# Reading an antibody interface on a DUF7344 protein

The antibody Fv in this study covered a highly charged surface of a DUF7344 domain-containing protein from Natrialbaceae. There, an acidic loop lay beside strands bearing a tryptophan and two arginines, with helices and further loops around them. All structures and binding outcomes described here came from computation, and none was measured.

Target sequence: MTEFPIVDENGIVRATPSADTVLELLANDRRRAVVAALDRHDENWMRVETLVERLSTTFETTEWKIELHHVHLPMLDDEGLVEYDDRNGTVRYYDCELVTDVLTAVERHAIG

Starting antibody: VH: EVQLQQSGAELVKPGASVKLSCTASGFSITINEMHWVKQRPEKGLEWIGRIAPSKRNTKYDPKFQDKATITADTSSNTAYLQLSSLTSEDTAVYYCAGNDMGNLNYWGQGTTLTVSS VL: DIQMTQSPASLSASVGETVTITCRASGNIGIYVAWYQQKQGKSPQLLVYNADLLEDGVPSRFSGSGSGTQYSLKINSLQPEDFGSYYCQHQGEGPNTFGGGTKLEIK

Here is the predicted structure of the unmutated complex.
């Protein structure tokens, strides 16, 4: 059985996505950039304004902002990898070992 | 219910070191952050730093960079504040506080440290 | 690093009055300011975050406002239990420094 638990702020399993689910979440380059920014951040949460700002130099801004709010954050939230708090304007990122491994592997090969 | 329980009062001599503890219940320090705050009457609240154990990241106010060391033991859900080369300026109450997405929602009861010759 | 300048340092007011405490940041921190109350001999308690959002359980007579570099905490219709010290804190990037505090004394 190949399951990759995502653990909440209290140490309770939040979700156990399959490898296929994790790979699908990370298949989109924009969504992968979102997850990478959250994973590298010094805290396990980030303000959405900061996330938009950090990634605006990588992607063209108008369609990117629309996709972030309506596609990427909702998809990540639905699978339990993030918790999007629209009222507070924050996103909390939860650890998944496979996600970190995939991001690391992609970065190693992209850089060379 | 979240509780942050701090270690008891300390009376120490100048030049010594001390290690203060803060144990959480109902709150995981593994996936959250723990902050440390100093309070002297004339200075009010001073932010010392915080640890984010899941990110292996610790940040300090530059004033405390060479004075304080913040560590955590995730297996006991306990954060620590070590203060070195103690002087009378280190006499204060020290609080731990739990971060919930940028907000210090939970505070320990405080630990009084007295540095006296 | 951001410095928070809080005023006044002390304030006396009567029950039923309205008071305002201000805090100025040395650089733009948007809405990312928190306010705390500390009663004598007790730990601080969060009142307001993100400049104007009340923490659960905080009476509605407290309100926060501001953005950029200027922030205020307003207490309407002061009650005897509001006596104590109040601190602002920036919640932005870098060290999360506190303002110098305001001691509120009820006449």
């Amino acid at each position: 059985m190949t399951e990759f638990p995502i653990v909440d702020e209290n140490g309770i399993v939040r979700a156990t996505p399959s490898a296929d689910t994790v790979l699908e979440l990370l298949a989109n380059d924009r969504r992968r950039a979102v997850v990478a920014a959250l994973d590298r951040h010094d805290e396990n949460w980030m303000r959405v304004e900061t996330l938009v700002e950090r990634l605006s130099t990588t992607f063209e801004t108008t369609e990117w902002k629309i996709e972030l709010h309506h596609v990427h954050l909702p998809m990540l939230d639905d699978e339990g990898l993030v918790e999007y708090d629209d009222r507070n304007g924050t996103v909390r990122y939860y650890d998944c070992e496979l996600v970190t491994d995939v991001l690391t592997a992609v970065e190693r090969h992209a850089i060379g | 219910e979240v509780q942050l329980q701090q270690s008891g009062a300390e009376l120490v001599k100048p030049g010594a070191s001390v290690k203060l503890s803060c144990t959480a219940s109902g709150f995981s320090i593994t996936i959250n952050e723990m902050h440390w705050v100093k309070q002297r009457p004339e200075k009010g609240l001073e932010w010392i730093g915080r640890i984010a154990p899941s990110k292996r990241n610790t940040k300090y106010d530059p004033k405390f960079q060479d004075k304080a060391t913040i560590t955590a033991d995730t297996s006991s859900n306990t954060a620590y504040l070590q203060l070195s080369s103690l002087t009378s300026e280190d006499t204060a109450v020290y609080y731990c506080a739990g971060n919930d997405m940028g907000n210090l929602n939970y505070w320990g009861q405080g630990t009084t440290l007295t540095v006296s010759s | 690093d951001i410095q928070m300048t809080q005023s006044p340092a002390s304030l006396s007011a009567s029950v039923g009055e309205t008071v305002t405490i201000t805090c100025r940041a040395s650089g733009n921190i948007g809405i990312y300011v928190a306010w705390y109350q500390q009663k004598q001999g007790k730990s601080p308690q969060l009142l307001v975050y993100n400049a104007d959002l009340l923490e659960d359980g905080v009476p509605s007579r407290f309100s926060g406002s501001g953005s950029g570099t200027q922030y205020s905490l307003k207490i309407n219709s002061l009650q005897p239990e509001d006596f104590g010290s109040y601190y602002c804190q920036h919640q932005g990037e870098g060290p999360n420094t506190f303002g110098g505090g305001t001691k509120l004394e009820i006449k």

Numbering runs sequentially along each chain and follows no antibody convention. In the starting model, CDR-H2 faced the target's acidic Asp42 and Glu43, CDR-H1 and CDR-H3 converged on its Arg92, and CDR-H3 also covered its Trp45. The light chain met the target around Arg47, Arg54 and Asn88. Each candidate was made from, and compared with, the best design so far, called the parent.

## Candidate 1

Predicted binding after heavy-chain p.Phe27Val and p.Ala52Val was far worse than the parent's. Phe27 in CDR-H1 had made no lasting target contact, and Ala52 in CDR-H2 had only grazed target Asp42. The candidate could not be placed reliably on the target. Lost contacts hardly explained this, although either valine may have disturbed the shape of its loop.

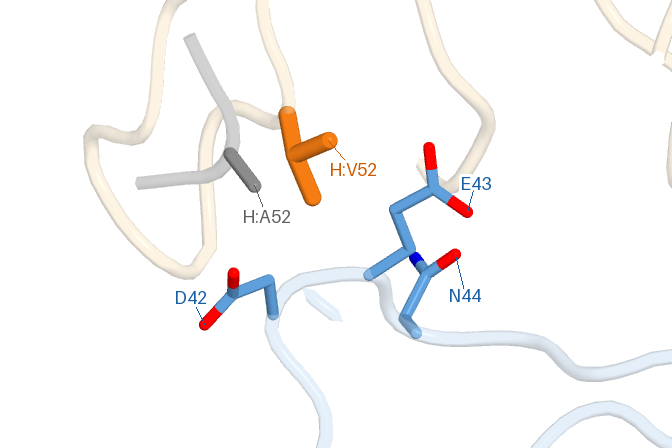
Heavy-chain p.Ala52Val is shown with the old side chain in gray, the new one in orange, and target Asp42, Glu43 and Asn44 in blue. Only one of the repeated predictions is pictured each time, with dashes for its possible hydrogen bonds; the text counts only contacts that most of the models share.

## Candidate 2

Heavy-chain p.Glu33Gln with light-chain p.Gly92Asp was computed to be strongly unfavorable. Glu33 had rested against target Glu43, while Gly92 had brushed target Arg47. Removing an acid near an acid and adding one near an arginine might seem helpful, yet no dependable binding arrangement emerged. Simple charge matching did not account for the result.

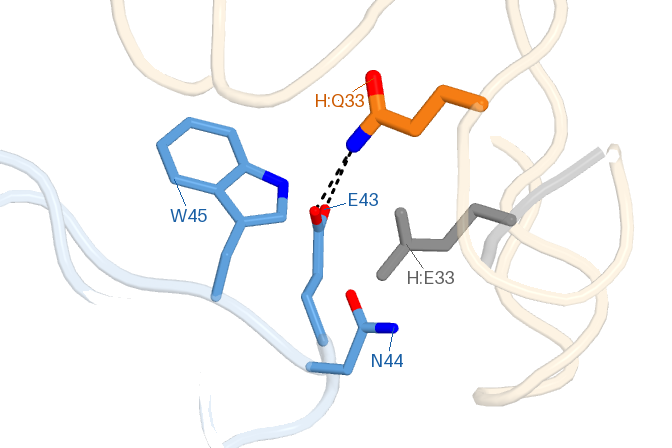
Heavy-chain p.Glu33Gln is shown beside target Glu43, Asn44 and Trp45.

## Candidate 3

Modelled binding by the heavy-chain p.Asn32Ile and p.Glu33His candidate trailed the parent's by a wide margin. In CDR-H1, Asn32 had hydrogen-bonded to target Arg92, and Glu33 had touched target Glu43. Isoleucine's side chain cannot form hydrogen bonds, which suggested one cause, but the complex was too uncertain to reveal new contacts.

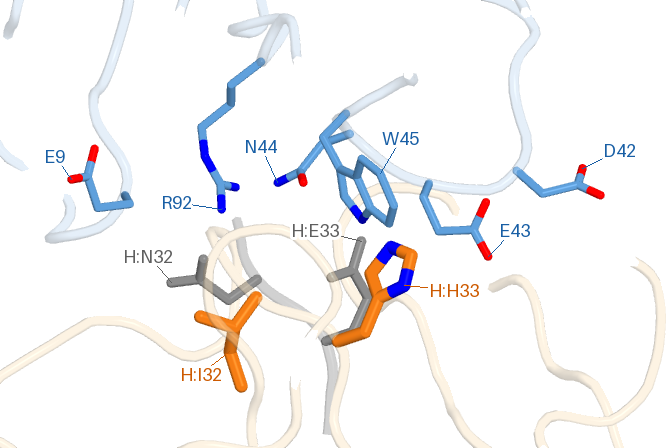
Heavy-chain p.Asn32Ile and p.Glu33His are overlaid on the parent's pose near target Glu43, Trp45 and Arg92.

## Candidate 4

Frankly, heavy-chain p.Ala52Gly with p.Asp100Gly looked like a large step backward in the prediction. Ala52 had scarcely reached the target, but Asp100 in CDR-H3 had formed a salt bridge with target Arg92. Glycine removed that charge and may have loosened both loops, either of which could explain why the antibody found no convincing position.

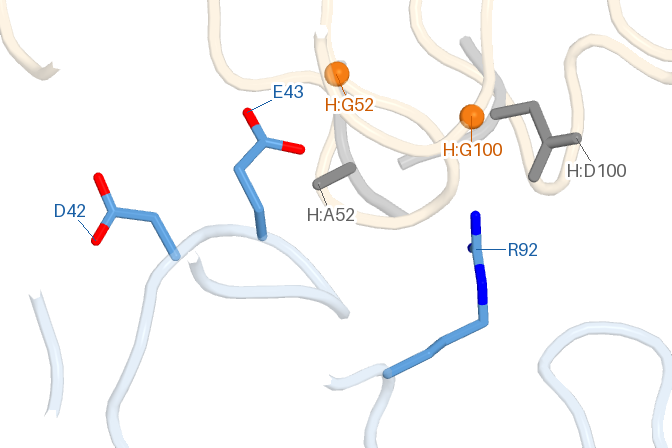
Heavy-chain p.Asp100Gly and p.Ala52Gly appear with target Asp42, Glu43 and Arg92.

## Candidate 5

With heavy-chain p.Ser54Tyr and p.Met101Phe, expected binding was much weaker than the parent's. Ser54 had lightly touched target Asn44, while Met101 had nestled against target Trp45, Thr90 and Arg92. Rigid rings may not have fitted where a small serine and a flexible methionine had, although no trustworthy complex was available to confirm it.

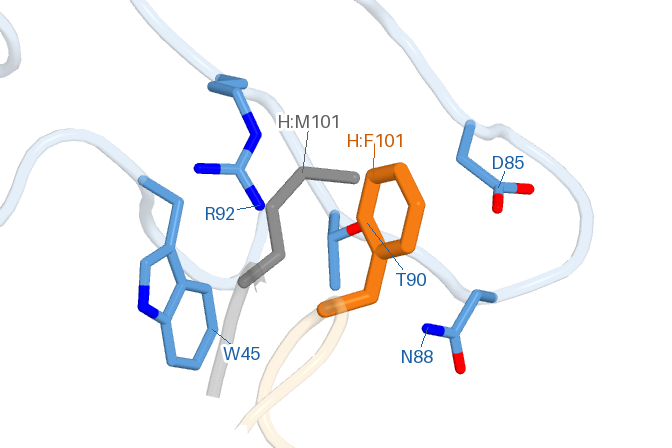
Heavy-chain p.Met101Phe is shown among target Trp45, Thr90 and Arg92.

## Candidate 6

The predicted effect of heavy-chain p.Asn32Ser and p.Gly102Ser was highly unfavorable. Serine is shorter than asparagine and perhaps could not preserve the bond from position 32 to target Arg92. Gly102 had skimmed target Trp45, possibly leaving little room for a side chain. The candidate's placement remained unresolved.

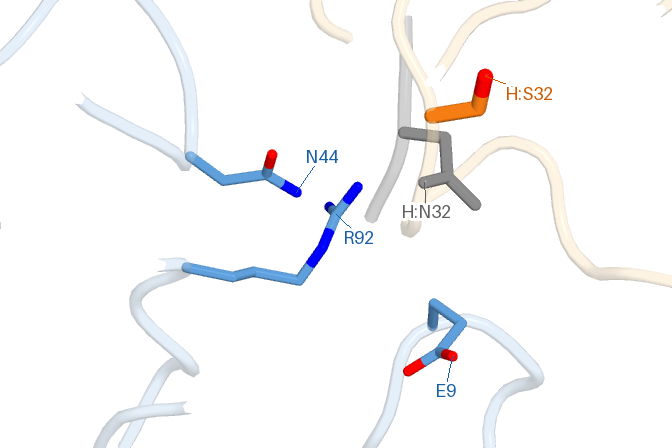
Heavy-chain p.Asn32Ser is overlaid on the parent's pose beside target Glu9, Asn44 and Arg92.

## Candidate 7

The heavy-chain p.Asn57Leu and p.Met101Val candidate fell far behind the parent in computed binding. Asn57 had lain against target Asp42, an awkward neighbour for a hydrophobic leucine. Short, branched valine may also have failed to span target Trp45, Thr90 and Arg92 as methionine had. Without a reliable model, both ideas remained inferences, and the starting antibody was still the parent.

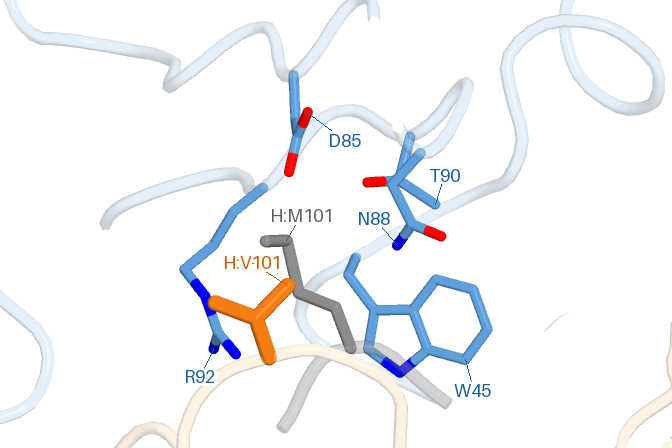
Heavy-chain p.Met101Val is superimposed on the parent's pose near target Trp45, Thr90 and Arg92.

## Candidate 8

Heavy-chain p.Ile31Arg with p.Asn99Leu looked like an improvement in predicted binding. Ile31 had touched target Asp8 and Glu9 while its backbone bonded to target Asn44 and Arg92. Arg31 kept those bonds and the Glu9 contact, adding a salt bridge to target Glu83 and a hydrogen bond to target Tyr94. This acidic neighbourhood apparently suited a long, positive side chain despite the like charge of Arg92.

Leu99 packed against target Trp45, which asparagine had hardly reached. Heavy-chain Gly102 and light-chain Asn50 also gained hydrogen bonds to target Arg47. Both changes were carried forward, their separate contributions unknown.

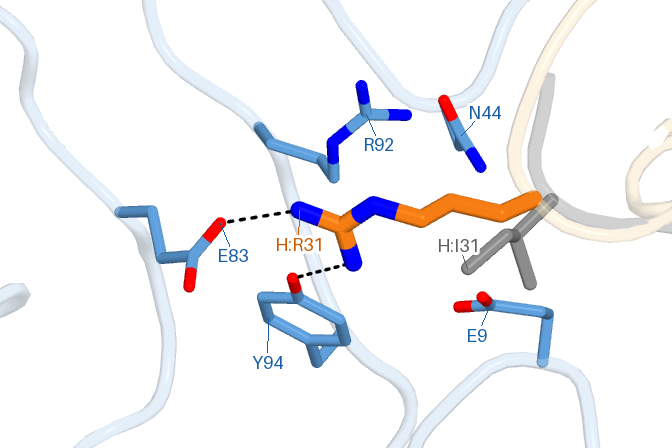
Heavy-chain p.Ile31Arg is shown with the old antibody laid onto the new pose, near target Glu9, Glu83, Arg92 and Tyr94.

## Candidate 9

Modelled binding after heavy-chain p.Asn57Gln and light-chain p.Tyr32Val was worse than the new parent's. Gln57 still touched target Asp42, although heavy-chain Lys59 lost its packing there. Tyr32 had leaned on target Arg47 and Glu49, whereas valine reached only Arg47, to which light-chain Gln91 gained a hydrogen bond. These mixed shifts identified no clear cause.

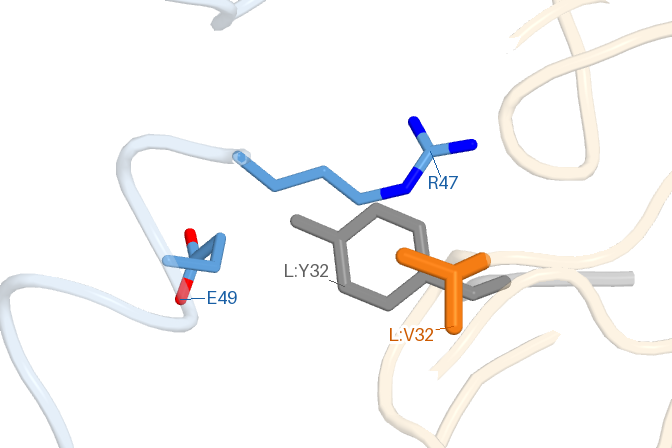
Light-chain p.Tyr32Val appears beside target Arg47 and Glu49.

## Candidate 10

Heavy-chain p.Lys55Arg with light-chain p.Tyr32Asn was predicted to be favorable. Arg55 preserved lysine's hydrogen bonds to the backbone of target Asp39 and His41 and its packing along the acidic loop. It added a salt bridge to target Asp95, plausibly through its longer reach and broader charged group.

Light-chain Asn32 replaced tyrosine's packing with a hydrogen bond to target Arg47. Light-chain Tyr49 gained a hydrogen bond to target Asn88 as light-chain Asn50 lost one. Both changes entered the parent, and neither could be credited alone.

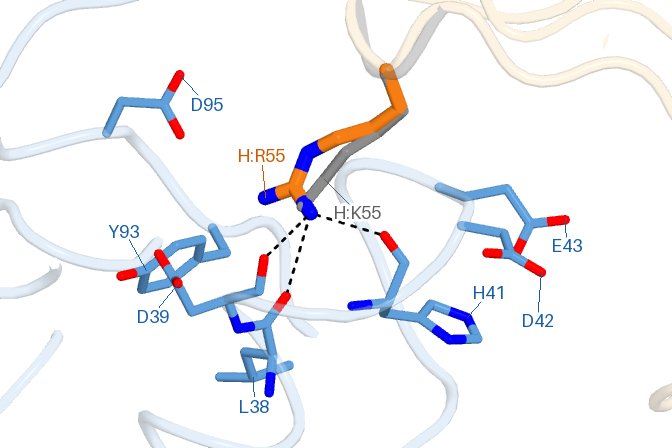
Heavy-chain p.Lys55Arg is shown with target Asp39, His41, Asp42, Glu43 and Asp95.

## Candidate 11

Expected binding by the heavy-chain p.Glu33Pro and p.Asn57Ser candidate trailed the parent's. Pro33 packed against target Glu43 without glutamate's charge repulsion, but gave up a hydrogen bond to target Trp45. Ser57 still touched target Asp42 but lost asparagine's hydrogen bond to it. Heavy-chain Arg31 also lost its backbone bond to target Asn44, and heavy-chain Lys59 lost contacts with the acidic loop. Together, the losses seemed to outweigh any relief from repulsion.

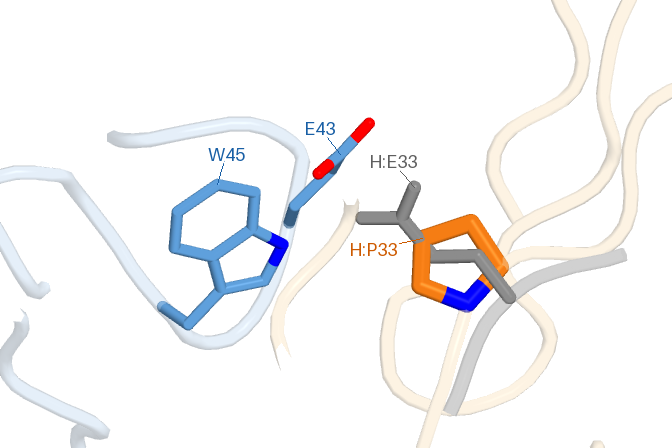
Heavy-chain p.Glu33Pro is shown next to target Glu43 and Trp45.

## Candidate 12

Heavy-chain p.Leu99Asn with light-chain p.Asn32Met looked like a step forward in computed binding. Restoring Asn99 reduced the packing against target Trp45 to a glancing touch, and Met32 lay against target Arg47 instead of hydrogen-bonding to it. Heavy-chain Asn57 lost its bond to target Asp42, and heavy-chain Lys59 lost contacts with target Asp42 and Glu43.

Methionine may have suited arginine's long flank, but a picture dominated by losses did not explain the gain. Both changes were kept.

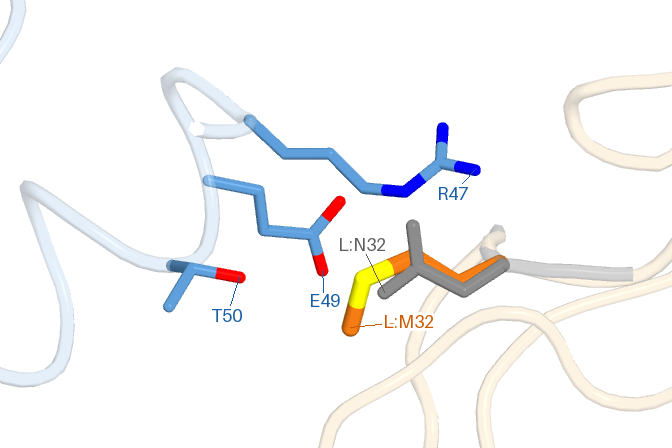
Light-chain p.Asn32Met appears with target Arg47, Glu49 and Thr50.

## Candidate 13

After light-chain p.Tyr49Phe and p.Glu93Lys, predicted binding was far poorer than the parent's. Framework Tyr49 had hydrogen-bonded to target Arg87 and Asn88, while Glu93 in CDR-L3 had touched target Thr50 and formed a salt bridge with target Arg54. Phenylalanine lacks the hydroxyl, and lysine would be expected to repel Arg54. Either could explain why no credible complex emerged.

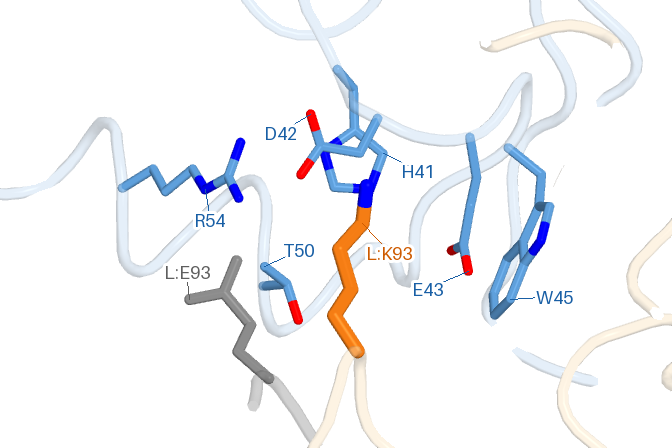
Light-chain p.Glu93Lys is overlaid on the parent's pose near target Thr50 and Arg54.

## Candidate 14

Heavy-chain p.Arg55Ala with light-chain p.Tyr49Arg was modelled as strongly unfavorable. Alanine could not reproduce Arg55's bonds to the backbone of target Asp39 and His41. Replacing Tyr49 removed a partner for target Arg87 and Asn88 and probably brought a like charge near Arg87. The antibody's position was too doubtful to show new contacts.

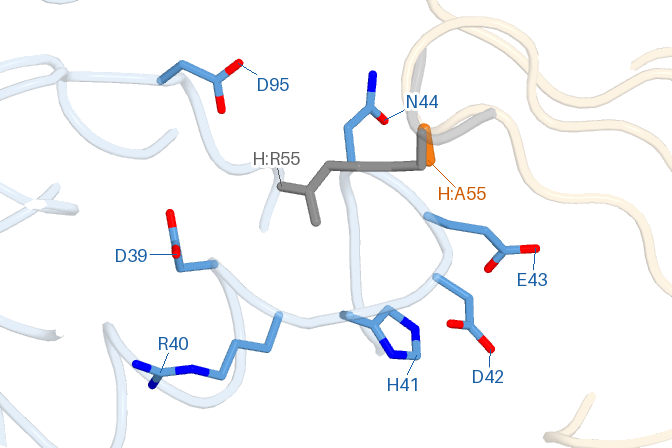
Heavy-chain p.Arg55Ala is superimposed on the parent's pose beside target Asp39, His41, Asp42 and Glu43.

## Candidate 15

The heavy-chain p.Arg31His and p.Asn57His candidate fell short of the parent in predicted binding. His31 kept the backbone bonds and hydrogen-bonded to target Glu9 and Arg92, but lacked arginine's salt bridges to target Glu9 and Glu83 and its bond to target Tyr94. His57 touched target Asp42 as asparagine had. The shorter, mostly neutral side chain at position 31 therefore seemed the likelier cause, although it was not tested alone.

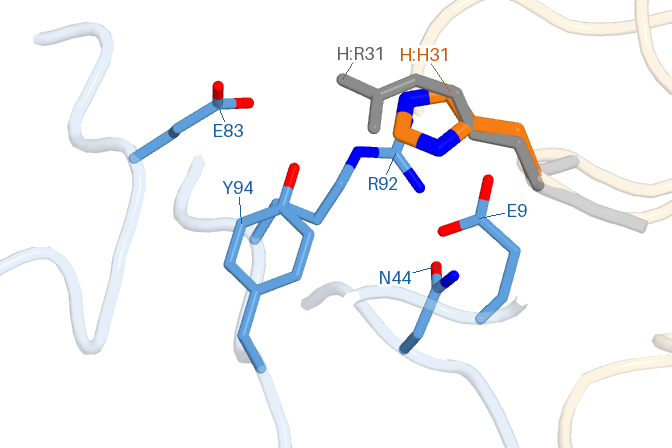
Heavy-chain p.Arg31His is shown among target Glu9, Asn44, Glu83, Arg92 and Tyr94.

## Candidate 16

Heavy-chain p.Asn32Thr with p.Arg55Lys honestly looked like a major setback in the prediction. Lys55 retained arginine's bonds to the target backbone, whereas Thr32 lost the hydrogen bond to target Arg92 and made no stable contact in its place. Bonds from heavy-chain Arg31 to target Asn44 and from light-chain Tyr49 to target Arg87 also disappeared, despite gains elsewhere in CDR-H1. Since earlier parents had accommodated Lys55, suspicion fell more on Thr32.

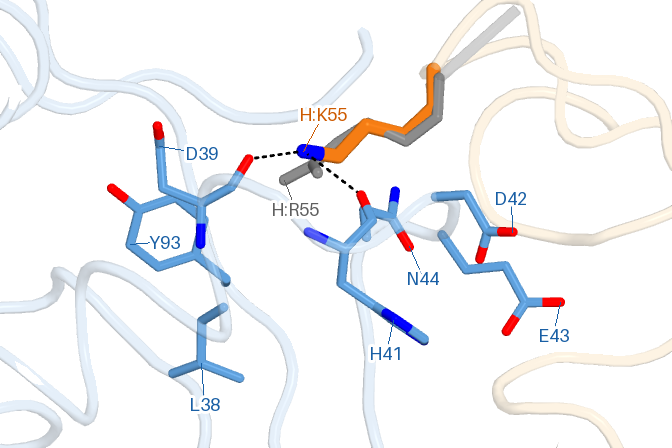
Heavy-chain p.Arg55Lys appears beside target Asp39, His41, Asp42, Glu43 and Asn44.

## Candidate 17

Computed binding after heavy-chain p.Arg31Lys and p.Ser54Val was much worse than the parent's. Lys31 kept the salt bridge to target Glu83 but lost the one to target Glu9 and the bond to target Tyr94. Val54 exchanged serine's hydrogen bond to target Asn44 for packing against Asn44 and Glu9. New contacts, including a salt bridge from light-chain Asp56 to target Arg87, did not compensate. Precise polar geometry may have mattered as much as charge.

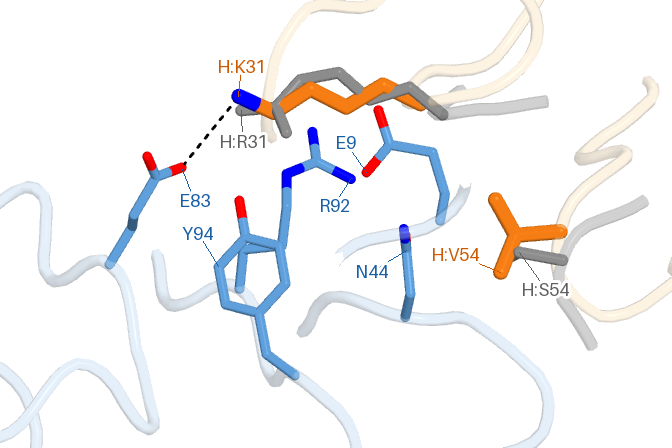
Heavy-chain p.Arg31Lys and p.Ser54Val are shown with target Glu9, Asn44, Glu83, Arg92 and Tyr94.

## Candidate 18

The expected effect of heavy-chain p.Arg50Ser and light-chain p.Tyr49Trp was sharply unfavorable. Arg50 had formed a salt bridge with target Glu43, while serine made no persistent contact. Trp49 still rested against target Asn88 but lost tyrosine's hydrogen bonds to it and to target Arg87. Heavy-chain Lys59 picked up a bridge to Glu43, apparently too little to offset losses on both chains.

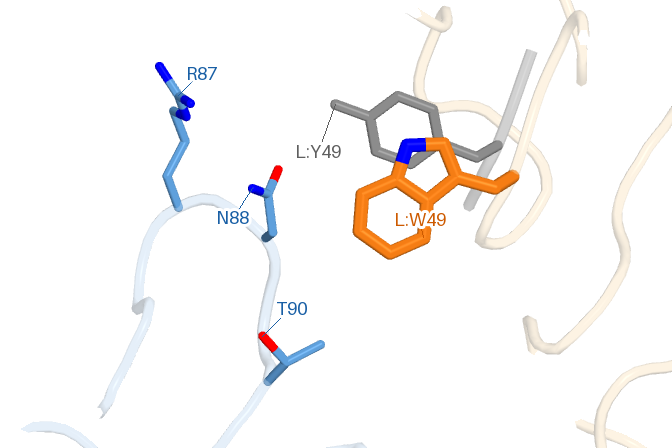
Light-chain p.Tyr49Trp is shown beside target Arg87, Asn88 and Thr90.

## The resulting design and the target's preferences

Candidate 12 was the best overall, with a confidently modelled interface and far better predicted binding than the start. It carried heavy-chain p.Ile31Arg and p.Lys55Arg and light-chain p.Tyr32Met, with heavy-chain position 99 back at asparagine.

Final antibody: VH: EVQLQQSGAELVKPGASVKLSCTASGFSITRNEMHWVKQRPEKGLEWIGRIAPSRRNTKYDPKFQDKATITADTSSNTAYLQLSSLTSEDTAVYYCAGNDMGNLNYWGQGTTLTVSS VL: DIQMTQSPASLSASVGETVTITCRASGNIGIMVAWYQQKQGKSPQLLVYNADLLEDGVPSRFSGSGSGTQYSLKINSLQPEDFGSYYCQHQGEGPNTFGGGTKLEIK

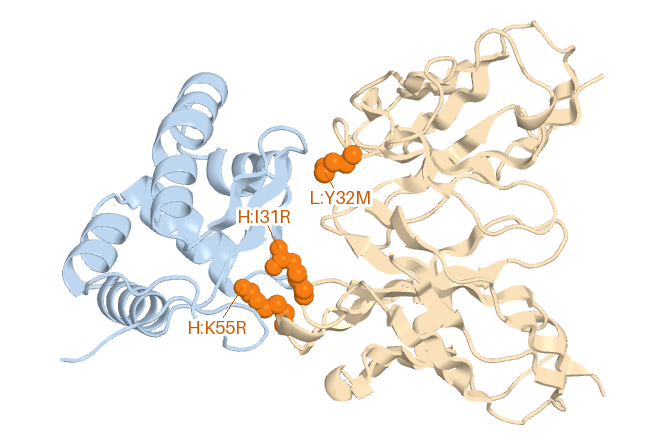
The whole final complex is shown with the target in pale blue, the antibody in pale orange, and side chains that differ from the start as orange spheres.

Because changes came in pairs, preferences at single positions remained inferences. Facing the target's acidic regions, the predictions favored heavy-chain arginines: Arg31 for Glu9 and Glu83, Arg50 for Glu43, and Arg55 for the backbone of Asp39 and His41. Around target Arg92 and Trp45, they favored hydrogen bonding from heavy-chain Asn32 and Glu33, negative charge at heavy-chain Asp100 and flexible packing from heavy-chain Met101. On the light chain, they favored pliable Met32 against target Arg47, hydroxyl-bearing Tyr49 beside target Arg87 and Asn88, and acidic Glu93 opposite target Arg54.

The predictions argued against removing or reversing those charges, putting a ring or a short branched side chain at heavy-chain position 101, or replacing polar heavy-chain Asn32, Ser54 and Asn57. Even candidates with conservative changes fared poorly, suggesting that a side chain here needed suitable reach and hydrogen-bonding geometry as well as suitable charge.